Scientist: The target is a phage tail assembly chaperone from Enterobacterales, possibly one domain of it: MAKFTLNPNPIFKADVKIRVAGKSEPEVVTFTFKHLPMSKLDELKNEPVNKFFTQIIADWAIEEPYNEDNLKLLFDNYPSAAVAITTTYYNELLGNREKN

The starting nanobody, numbered sequentially along the chain, is: QVQLQESGGGLVQAGGSLRLTCALSERPLSVLFLGWFRQPPGKEREFVASLFVRHDWAHYTDSVKGRFTISRDNAENTLYLQMNSLKTEDTAVYYCAAVRPGESTDDDYWSYWGQGTQVTVSS

Predicted complex (target, then binder):
């Protein structure tokens, strides 16, 4: 199962830390992400930003269902969420190396 | 290592405008996000605005929406915060910050910070 192959698992889970106003600790939300090739991510840089997020996110552990309207609401209500999601995604893709 | 240096702070009357500048030591495309934070007197540092660099997609905290604009100039390696209709509650030290791909911070994702520039809004 853990054998390395050229075809990665199509999805992976990661915890995203989202800062919430008035709380000393971030909220931890588990996202299910799509493992996209770097070439696809490069192509997405030329697309509208909502397509970037819908291409990298498969699901989330938030009580409300994952869909485009609710993703927009997440970003509207939690302005730090876009940074947290995007950075977590790239950190996972570039390896889980501890780096300062 | 990304080095960031803010400038453009100062004293301004309420209702006035001010533009903050953040000089970057690297091209803006070398980072995922650029952003502005502020620390009001006696309060913790708080988020103001962020820019998803490759998409030019901006987010703002509610208290500044419609008054502040984040932008960048790739040729000059600079990030801006245009602040209009300033209020006394906008008084703070303003910091620019950056998120670089592949770097992990267990705290906030924002790995690089400027030294800050004081903005004081008088009534």
């Amino acid at each position: 199962m853990a054998k390395f192959t050229l075809n990665p698992n199509p999805i992976f889970k990661a915890d995203v830390k989202i800062r919430v106003a008035g709380k000393s600790e971030p909220e931890v939300v588990t996202f299910t992400f799509k493992h996209l090739p770097m070439s696809k991510l490069d192509e997405l840089k030329n697309e509208p930003v909502n397509k970037f997020f819908t291409q990298i996110i498969a699901d989330w552990a938030i009580e409300e269902p994952y869909n485009e309207d609710n993703l927009k609401l997440l970003f509207d209500n939690y302005p730090s969420a876009a940074v947290a999601i995007t950075t977590t995604y790239y950190n996972e893709l570039l390896g889980n190396r501890e780096k300062n | 290592q990304v080095q960031l240096q803010e400038s453009g702070g100062g004293l301004v009357q309420a209702g006035g405008s001010l533009r903050l500048t953040c000089a970057l030591s690297e091209r803006p495309l070398s980072v995922l996000f650029l952003g502005w934070f502020r620390q009001p007197p006696g309060k913790e540092r708080e988020f103001v605005a962020s820019l998803f660099v490759r998409h030019d997609w901006a987010h703002y905290t509610d208290s500044v929406k419609g008054r502040f604009t984040i932008s960048r100039d790739n040729a000059e390696n600079t990030l801006y915060l245009q602040m209009n209709s300033l209020k006394t509650e906008d008084t703070a030290v303003y910091y620019c910050a950056a998120v670089r791909p592949g770097e992990s911070t267990d705290d906030d994702y924002w790995s690089y910070w400027g030294q800050g520039t004081q903005v004081t809004v008088s009534s």

Colleague: All structures and outcomes here come from prediction, not measurement.

Scientist: Does Arg54Ser damage the interface?

Colleague: No, it likely benefits binding greatly, and becomes the running best. Arg54, in the binder's CDR2, puts a positive charge beside target Lys45. Small, neutral serine keeps the contact, presumably without the repulsion. Binder His55 gains a hydrogen bond to target Leu44's backbone, while binder His59 loses target Phe75.

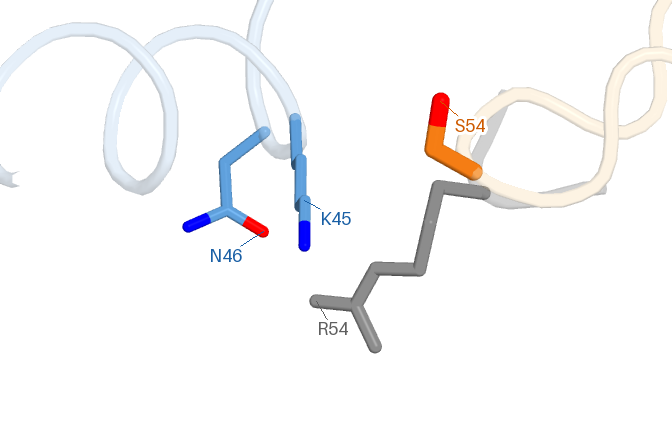
Arg54Ser near target Lys45 and Asn46, with the old side chain gray, the new one orange and target residues blue. Throughout, dashed lines are the polar contacts of just the one model drawn; only those that persist from model to model count as bonds in the text.

Scientist: Does His55Phe/Trp110Phe/Ser111Ala give the target a stronger partner?

Colleague: Yes, a stronger one is predicted, and all three changes carry forward. Phe55 gives up histidine's hydrogen bonds to the target backbone but adds Leu44 and Pro48 to its contacts with Lys45, Val49 and Phe52, a largely hydrophobic patch that plausibly suits it. In CDR3, Phe110 meets target Val83 as tryptophan does, and position 111 makes no lasting contact either way. No single change can take the credit.

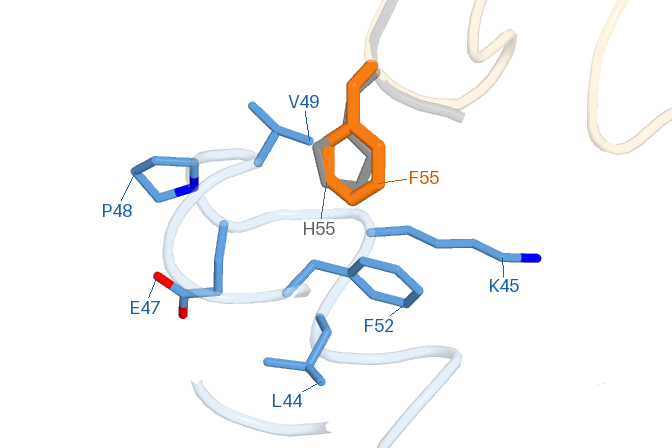
His55Phe among target Leu44, Lys45, Glu47, Pro48, Val49 and Phe52.

Scientist: Does Ser104Thr weaken or strengthen the grip?

Colleague: It is predicted to weaken it, so serine stays. In CDR3, Ser104 rests against target Thr87, and its backbone hydrogen-bonds to target Asn91. Threonine holds neither contact. Binder Gly102 picks up Asn91, but binder Leu32 loses target Thr86 and Thr87. The added branch may unsettle the loop.

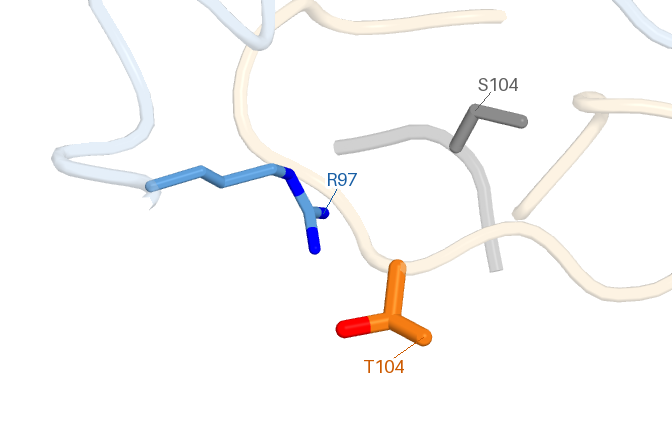
Ser104Thr near target Arg97, with the old binder laid onto the new pose.

Scientist: What is the expected outcome of Leu29Ser/Phe52Leu/Ser104Gly?

Colleague: Binding is likely much impaired relative to the running best, and no reliable placement emerges. Binder Phe52 normally nestles among target Val49, Phe52, Phe53 and Thr86, where leucine may be too small. Glycine also removes the side chain touching target Thr87, while Leu29 in CDR1 has no regular contact to lose. The effects cannot be separated.

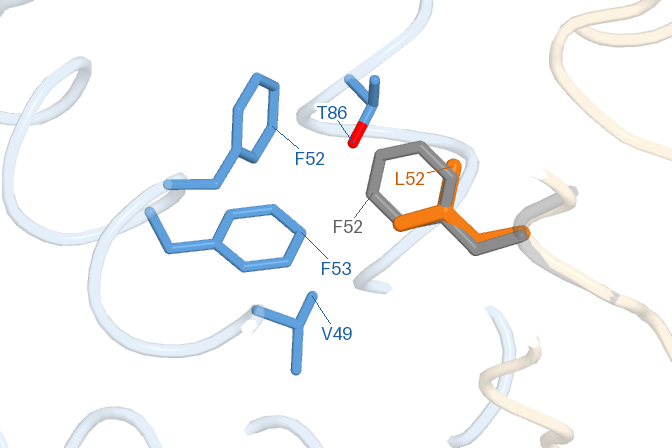
Phe52Leu laid onto the earlier pose, beside target Val49, Phe52, Phe53 and Thr86.

Scientist: I'm thinking about Pro28Thr/Leu29Ser/Ser104Gly. Worth it?

Colleague: Probably not; predicted binding falls sharply and the binder docks differently. Position 28 stays off the target, Ser29 now meets target Pro48 and Val49, and Gly104 bonds through its backbone to target Thr87 instead of Asn91. Leu29Ser and Ser104Gly recur from the previous variant, making them suspects, though neither is isolated.

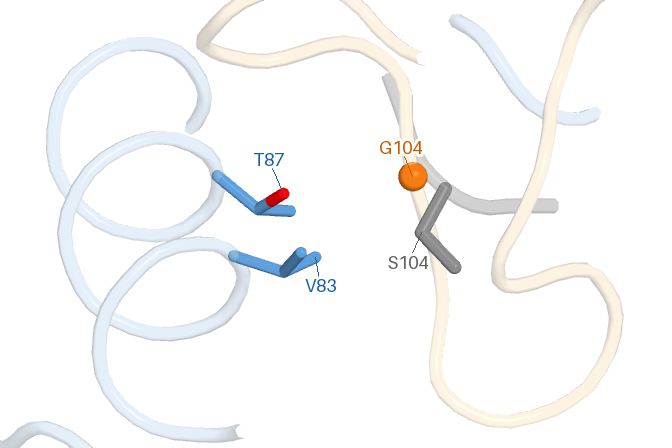
Ser104Gly near target Val83 and Thr87, with the old binder laid onto the new pose.

Scientist: Does Ser54Met damage the interface?

Colleague: Yes, binding likely suffers badly, with no dependable docking. Methionine replaces the serine against target Lys45 without adding charge, so repulsion cannot be the whole story here. The site probably favors a short side chain.

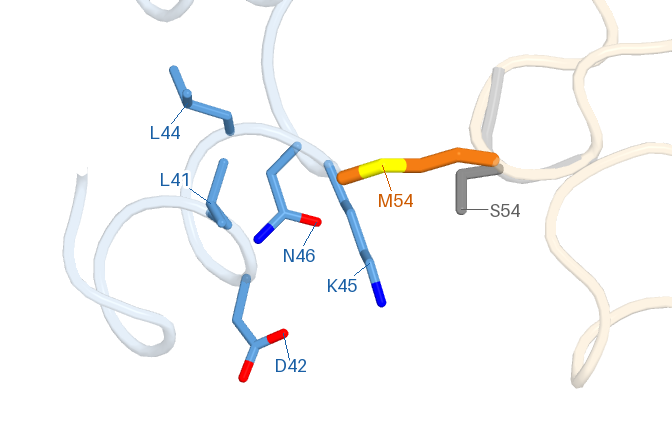
Ser54Met laid onto the earlier pose, near target Leu41, Asp42, Leu44, Lys45 and Asn46.

Scientist: Does Phe33Tyr/Phe52Pro/Tyr109Phe make a stronger partner?

Colleague: No, a far weaker one is predicted, and its position is uncertain. Phe33 in CDR1 ordinarily covers target Ala82, Val83 and Thr86, where a hydroxyl may fit poorly. Proline strips the aromatic ring from binder position 52, and Phe109 in CDR3 lacks tyrosine's hydroxyl. Any of these could be responsible.

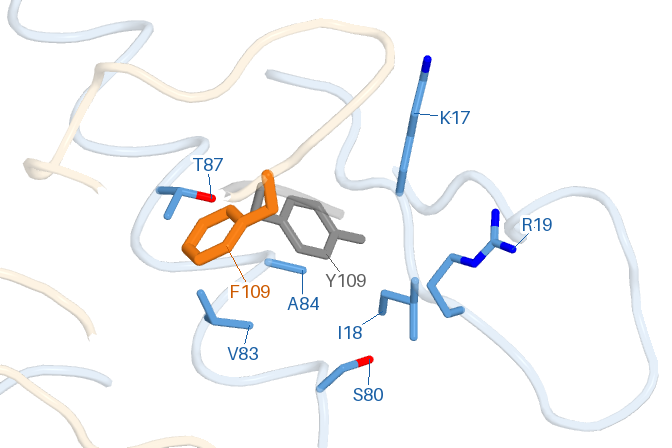
Tyr109Phe laid onto the earlier pose, near target Lys17, Arg19, Ser80, Val83 and Ala84.

Scientist: Does Tyr109Phe alone weaken or strengthen the grip?

Colleague: It weakens the predicted grip severely, leaving no trustworthy arrangement. Tyr109 lies against target Val83 and Ala84 and hydrogen-bonds to target Lys17's backbone. Phenylalanine retains the ring, so the hydroxyl appears to be an important anchor.

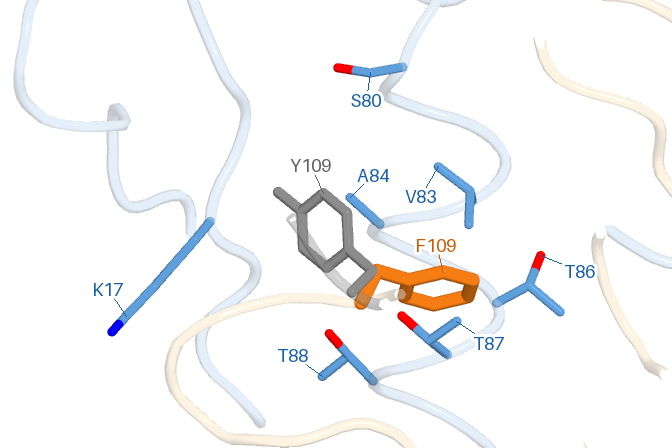
Tyr109Phe laid onto the earlier pose, near target Lys17, Ser80, Val83, Ala84 and Thr87.

Scientist: How is Pro101Ser expected to compare with the running best?

Colleague: Binding is likely far poorer, with no settled placement. Pro101 in CDR3 leans on target Tyr90. Proline sits well against aromatic rings and stiffens loops, and serine probably sacrifices both benefits.

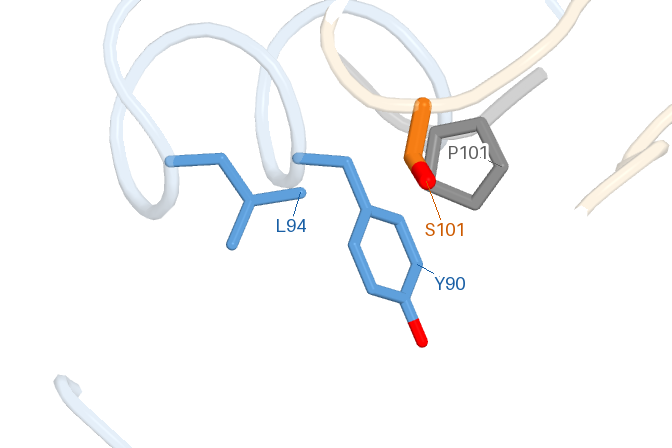
Pro101Ser laid onto the earlier pose, beside target Tyr90 and Leu94.

Scientist: Is Pro28Thr worth it on its own?

Colleague: Probably, yes. A gain in binding is predicted, making this the running best. Neither residue at this CDR1 position keeps contact with the target. Elsewhere, binder Tyr109 gains target Ser80 and binder Phe55 loses target Pro48, which doesn't clearly explain the gain. It does suggest that the serine and glycine changes drive the loss in Pro28Thr/Leu29Ser/Ser104Gly.

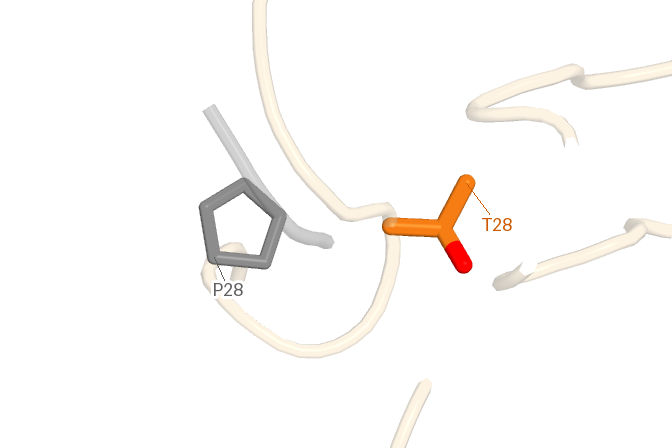
Pro28Thr, with the old binder laid onto the new pose and no target residue close enough to draw.

Scientist: Does Ser54Arg/Phe55His/Ser104Thr damage the interface?

Colleague: Yes, binding likely suffers greatly. Arg54 bonds to target Leu41's backbone but is back beside target Lys45. His55 bonds to target Glu47's backbone while losing target Leu44 and Phe52. Thr104 only grazes target Asn91 and Glu98, giving up serine's hydrogen bonds to Thr87 and Asn91. The new polar contacts apparently don't compensate.

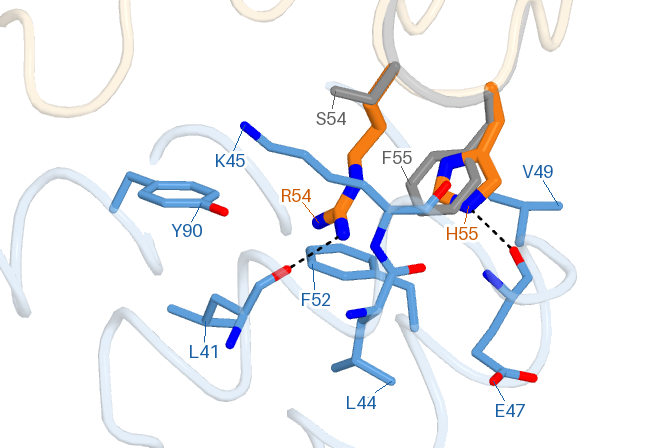
Phe55His and Ser54Arg near target Leu41, Leu44, Lys45, Glu47, Val49 and Phe52.

Scientist: Does Val31Arg/Ser54Arg/Ser104Val give the target a stronger partner?

Colleague: No, a much weaker one is expected, with no convincing docking. Val31 in CDR1 has no stable target contact, so arginine's effect there is unclear. The other changes put a long, positive side chain where serine meets target Lys45, and remove the hydroxyl by target Thr87. Blame cannot be divided.

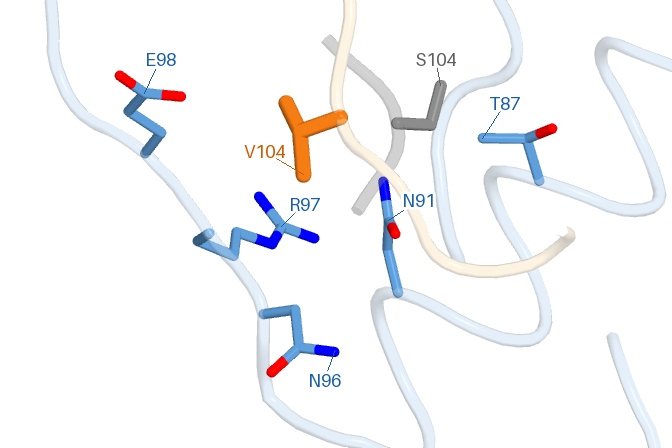
Ser104Val near target Thr87, Asn91, Asn96, Arg97 and Glu98.

Scientist: What does Ser54Arg/Phe55His/Ala111Ser do to the grip?

Colleague: It greatly weakens the predicted grip. Arg54 forms a salt bridge with target Asp42 and touches target Tyr90, but His55 retains only target Lys45. Binder Phe52 loses target Phe53, and binder Pro101 loses target Tyr90. Position 111 still makes no steady contact. The salt bridge seems a poor trade for that hydrophobic contact.

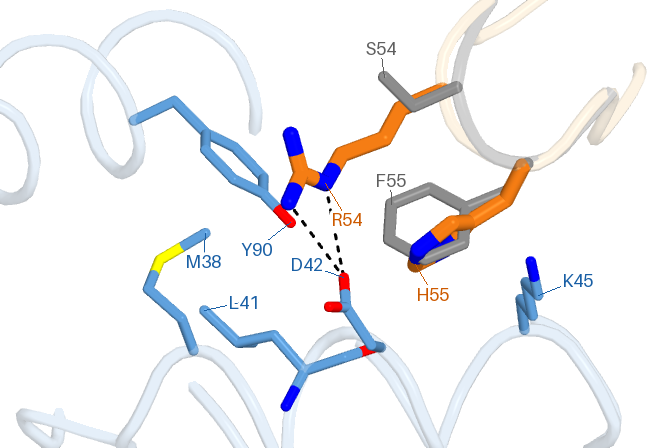
Phe55His and Ser54Arg near target Met38, Leu41, Asp42, Lys45 and Tyr90, with the old binder laid onto the new pose.

Scientist: What is the expected outcome of Ser104Val alone?

Colleague: Binding is likely much impaired, and the placement becomes unreliable. Valine's side chain cannot make serine's hydrogen bond to target Thr87. Since threonine keeps a hydroxyl and also loses ground, branching next to the backbone is probably unwelcome too.

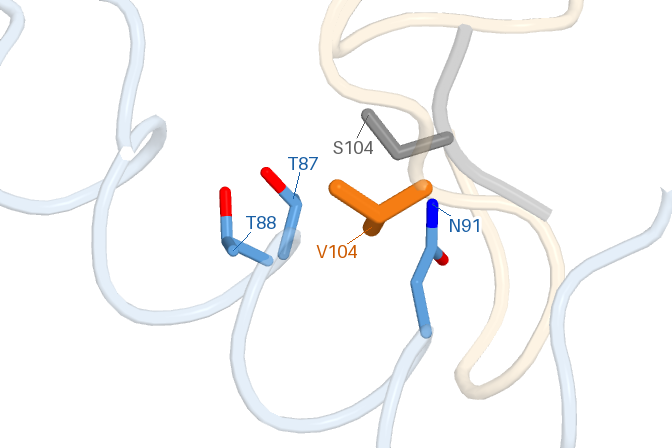
Ser104Val laid onto the earlier pose, beside target Thr87, Thr88 and Asn91.

Scientist: I'm considering Phe55Tyr. Worth it?

Colleague: Probably not; predicted binding drops steeply. The binder adopts another pose, with the ring leaving target Leu44, Lys45, Val49 and Phe52 for Lys72 and Phe75. The original patch may not accommodate the extra hydroxyl.

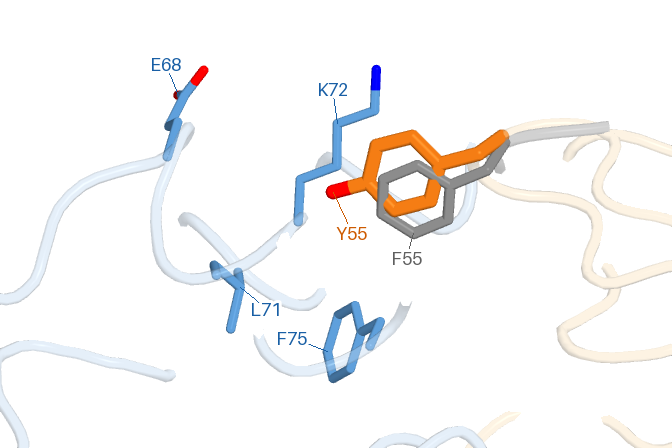
Phe55Tyr near target Glu68, Leu71, Lys72 and Phe75, with the old binder laid onto the new pose.

Scientist: Does Phe52Arg damage the interface?

Colleague: Yes, binding likely suffers heavily, and no credible complex emerges. The change swaps a ring lying among target Val49, Phe52, Phe53 and Thr86 for a charge that would be costly to bury. Together with the leucine and proline variants, this suggests a need for a large hydrophobic ring.

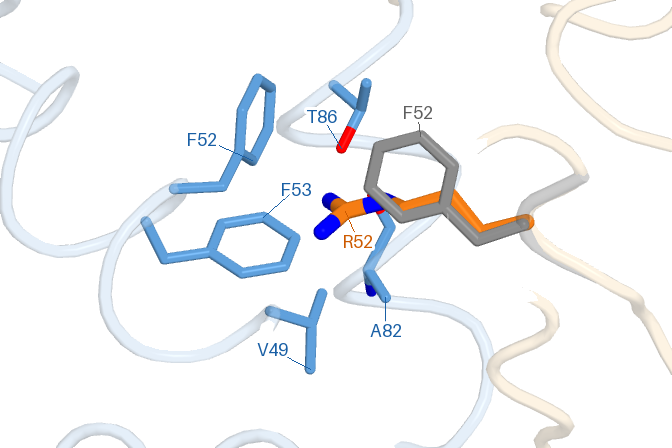
Phe52Arg laid onto the earlier pose, among target Val49, Phe52, Phe53, Ala82 and Thr86.

Scientist: Which design is best overall?

Colleague: The one carrying Pro28Thr/Arg54Ser/His55Phe/Trp110Phe/Ser111Ala, with a confidently modelled interface and far better predicted binding than the start: QVQLQESGGGLVQAGGSLRLTCALSERTLSVLFLGWFRQPPGKEREFVASLFVSFDWAHYTDSVKGRFTISRDNAENTLYLQMNSLKTEDTAVYYCAAVRPGESTDDDYFAYWGQGTQVTVSS

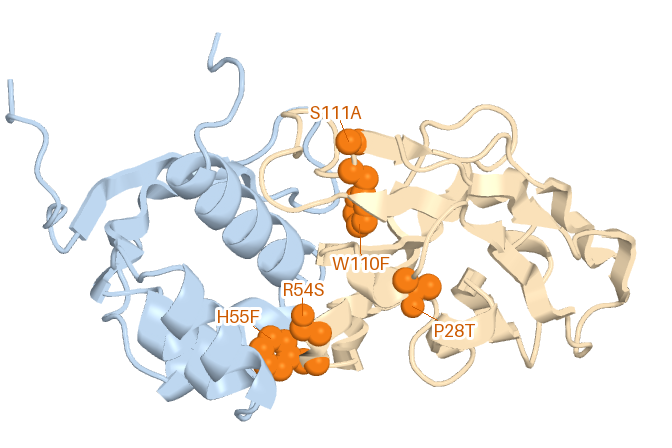
The whole final complex, with the target pale blue, the binder pale orange and the changed side chains as orange spheres.

Scientist: What does this target want from a binder?

Colleague: The predictions favor aromatic cover for its hydrophobic helical surface. Binder Phe52, Phe55 and Trp57 gather around target Val49, while binder Leu32, Phe33 and Phe110 cover the stretch from target Ala82 to Tyr90. Around that core, they favor small, neutral Ser54 beside target Lys45, Pro101 against target Tyr90, and unbranched Ser104 bonding to target Thr87 and Asn91. Binder Tyr109 should keep its hydroxyl, and in the final model it bonds to target Ser80 and Arg19's backbone. Away from the interface, threonine is preferred to proline at binder position 28.

Binder Lys65, Asp106 and Asp108 form modelled salt bridges with target Asp76, Lys17 and Arg19, respectively, though no variant tests them. On the binder, the predictions argue against charge at 52, long side chains at 54, a more polar ring at 55, serine at 101, branching at 104 and losing the hydroxyl at 109.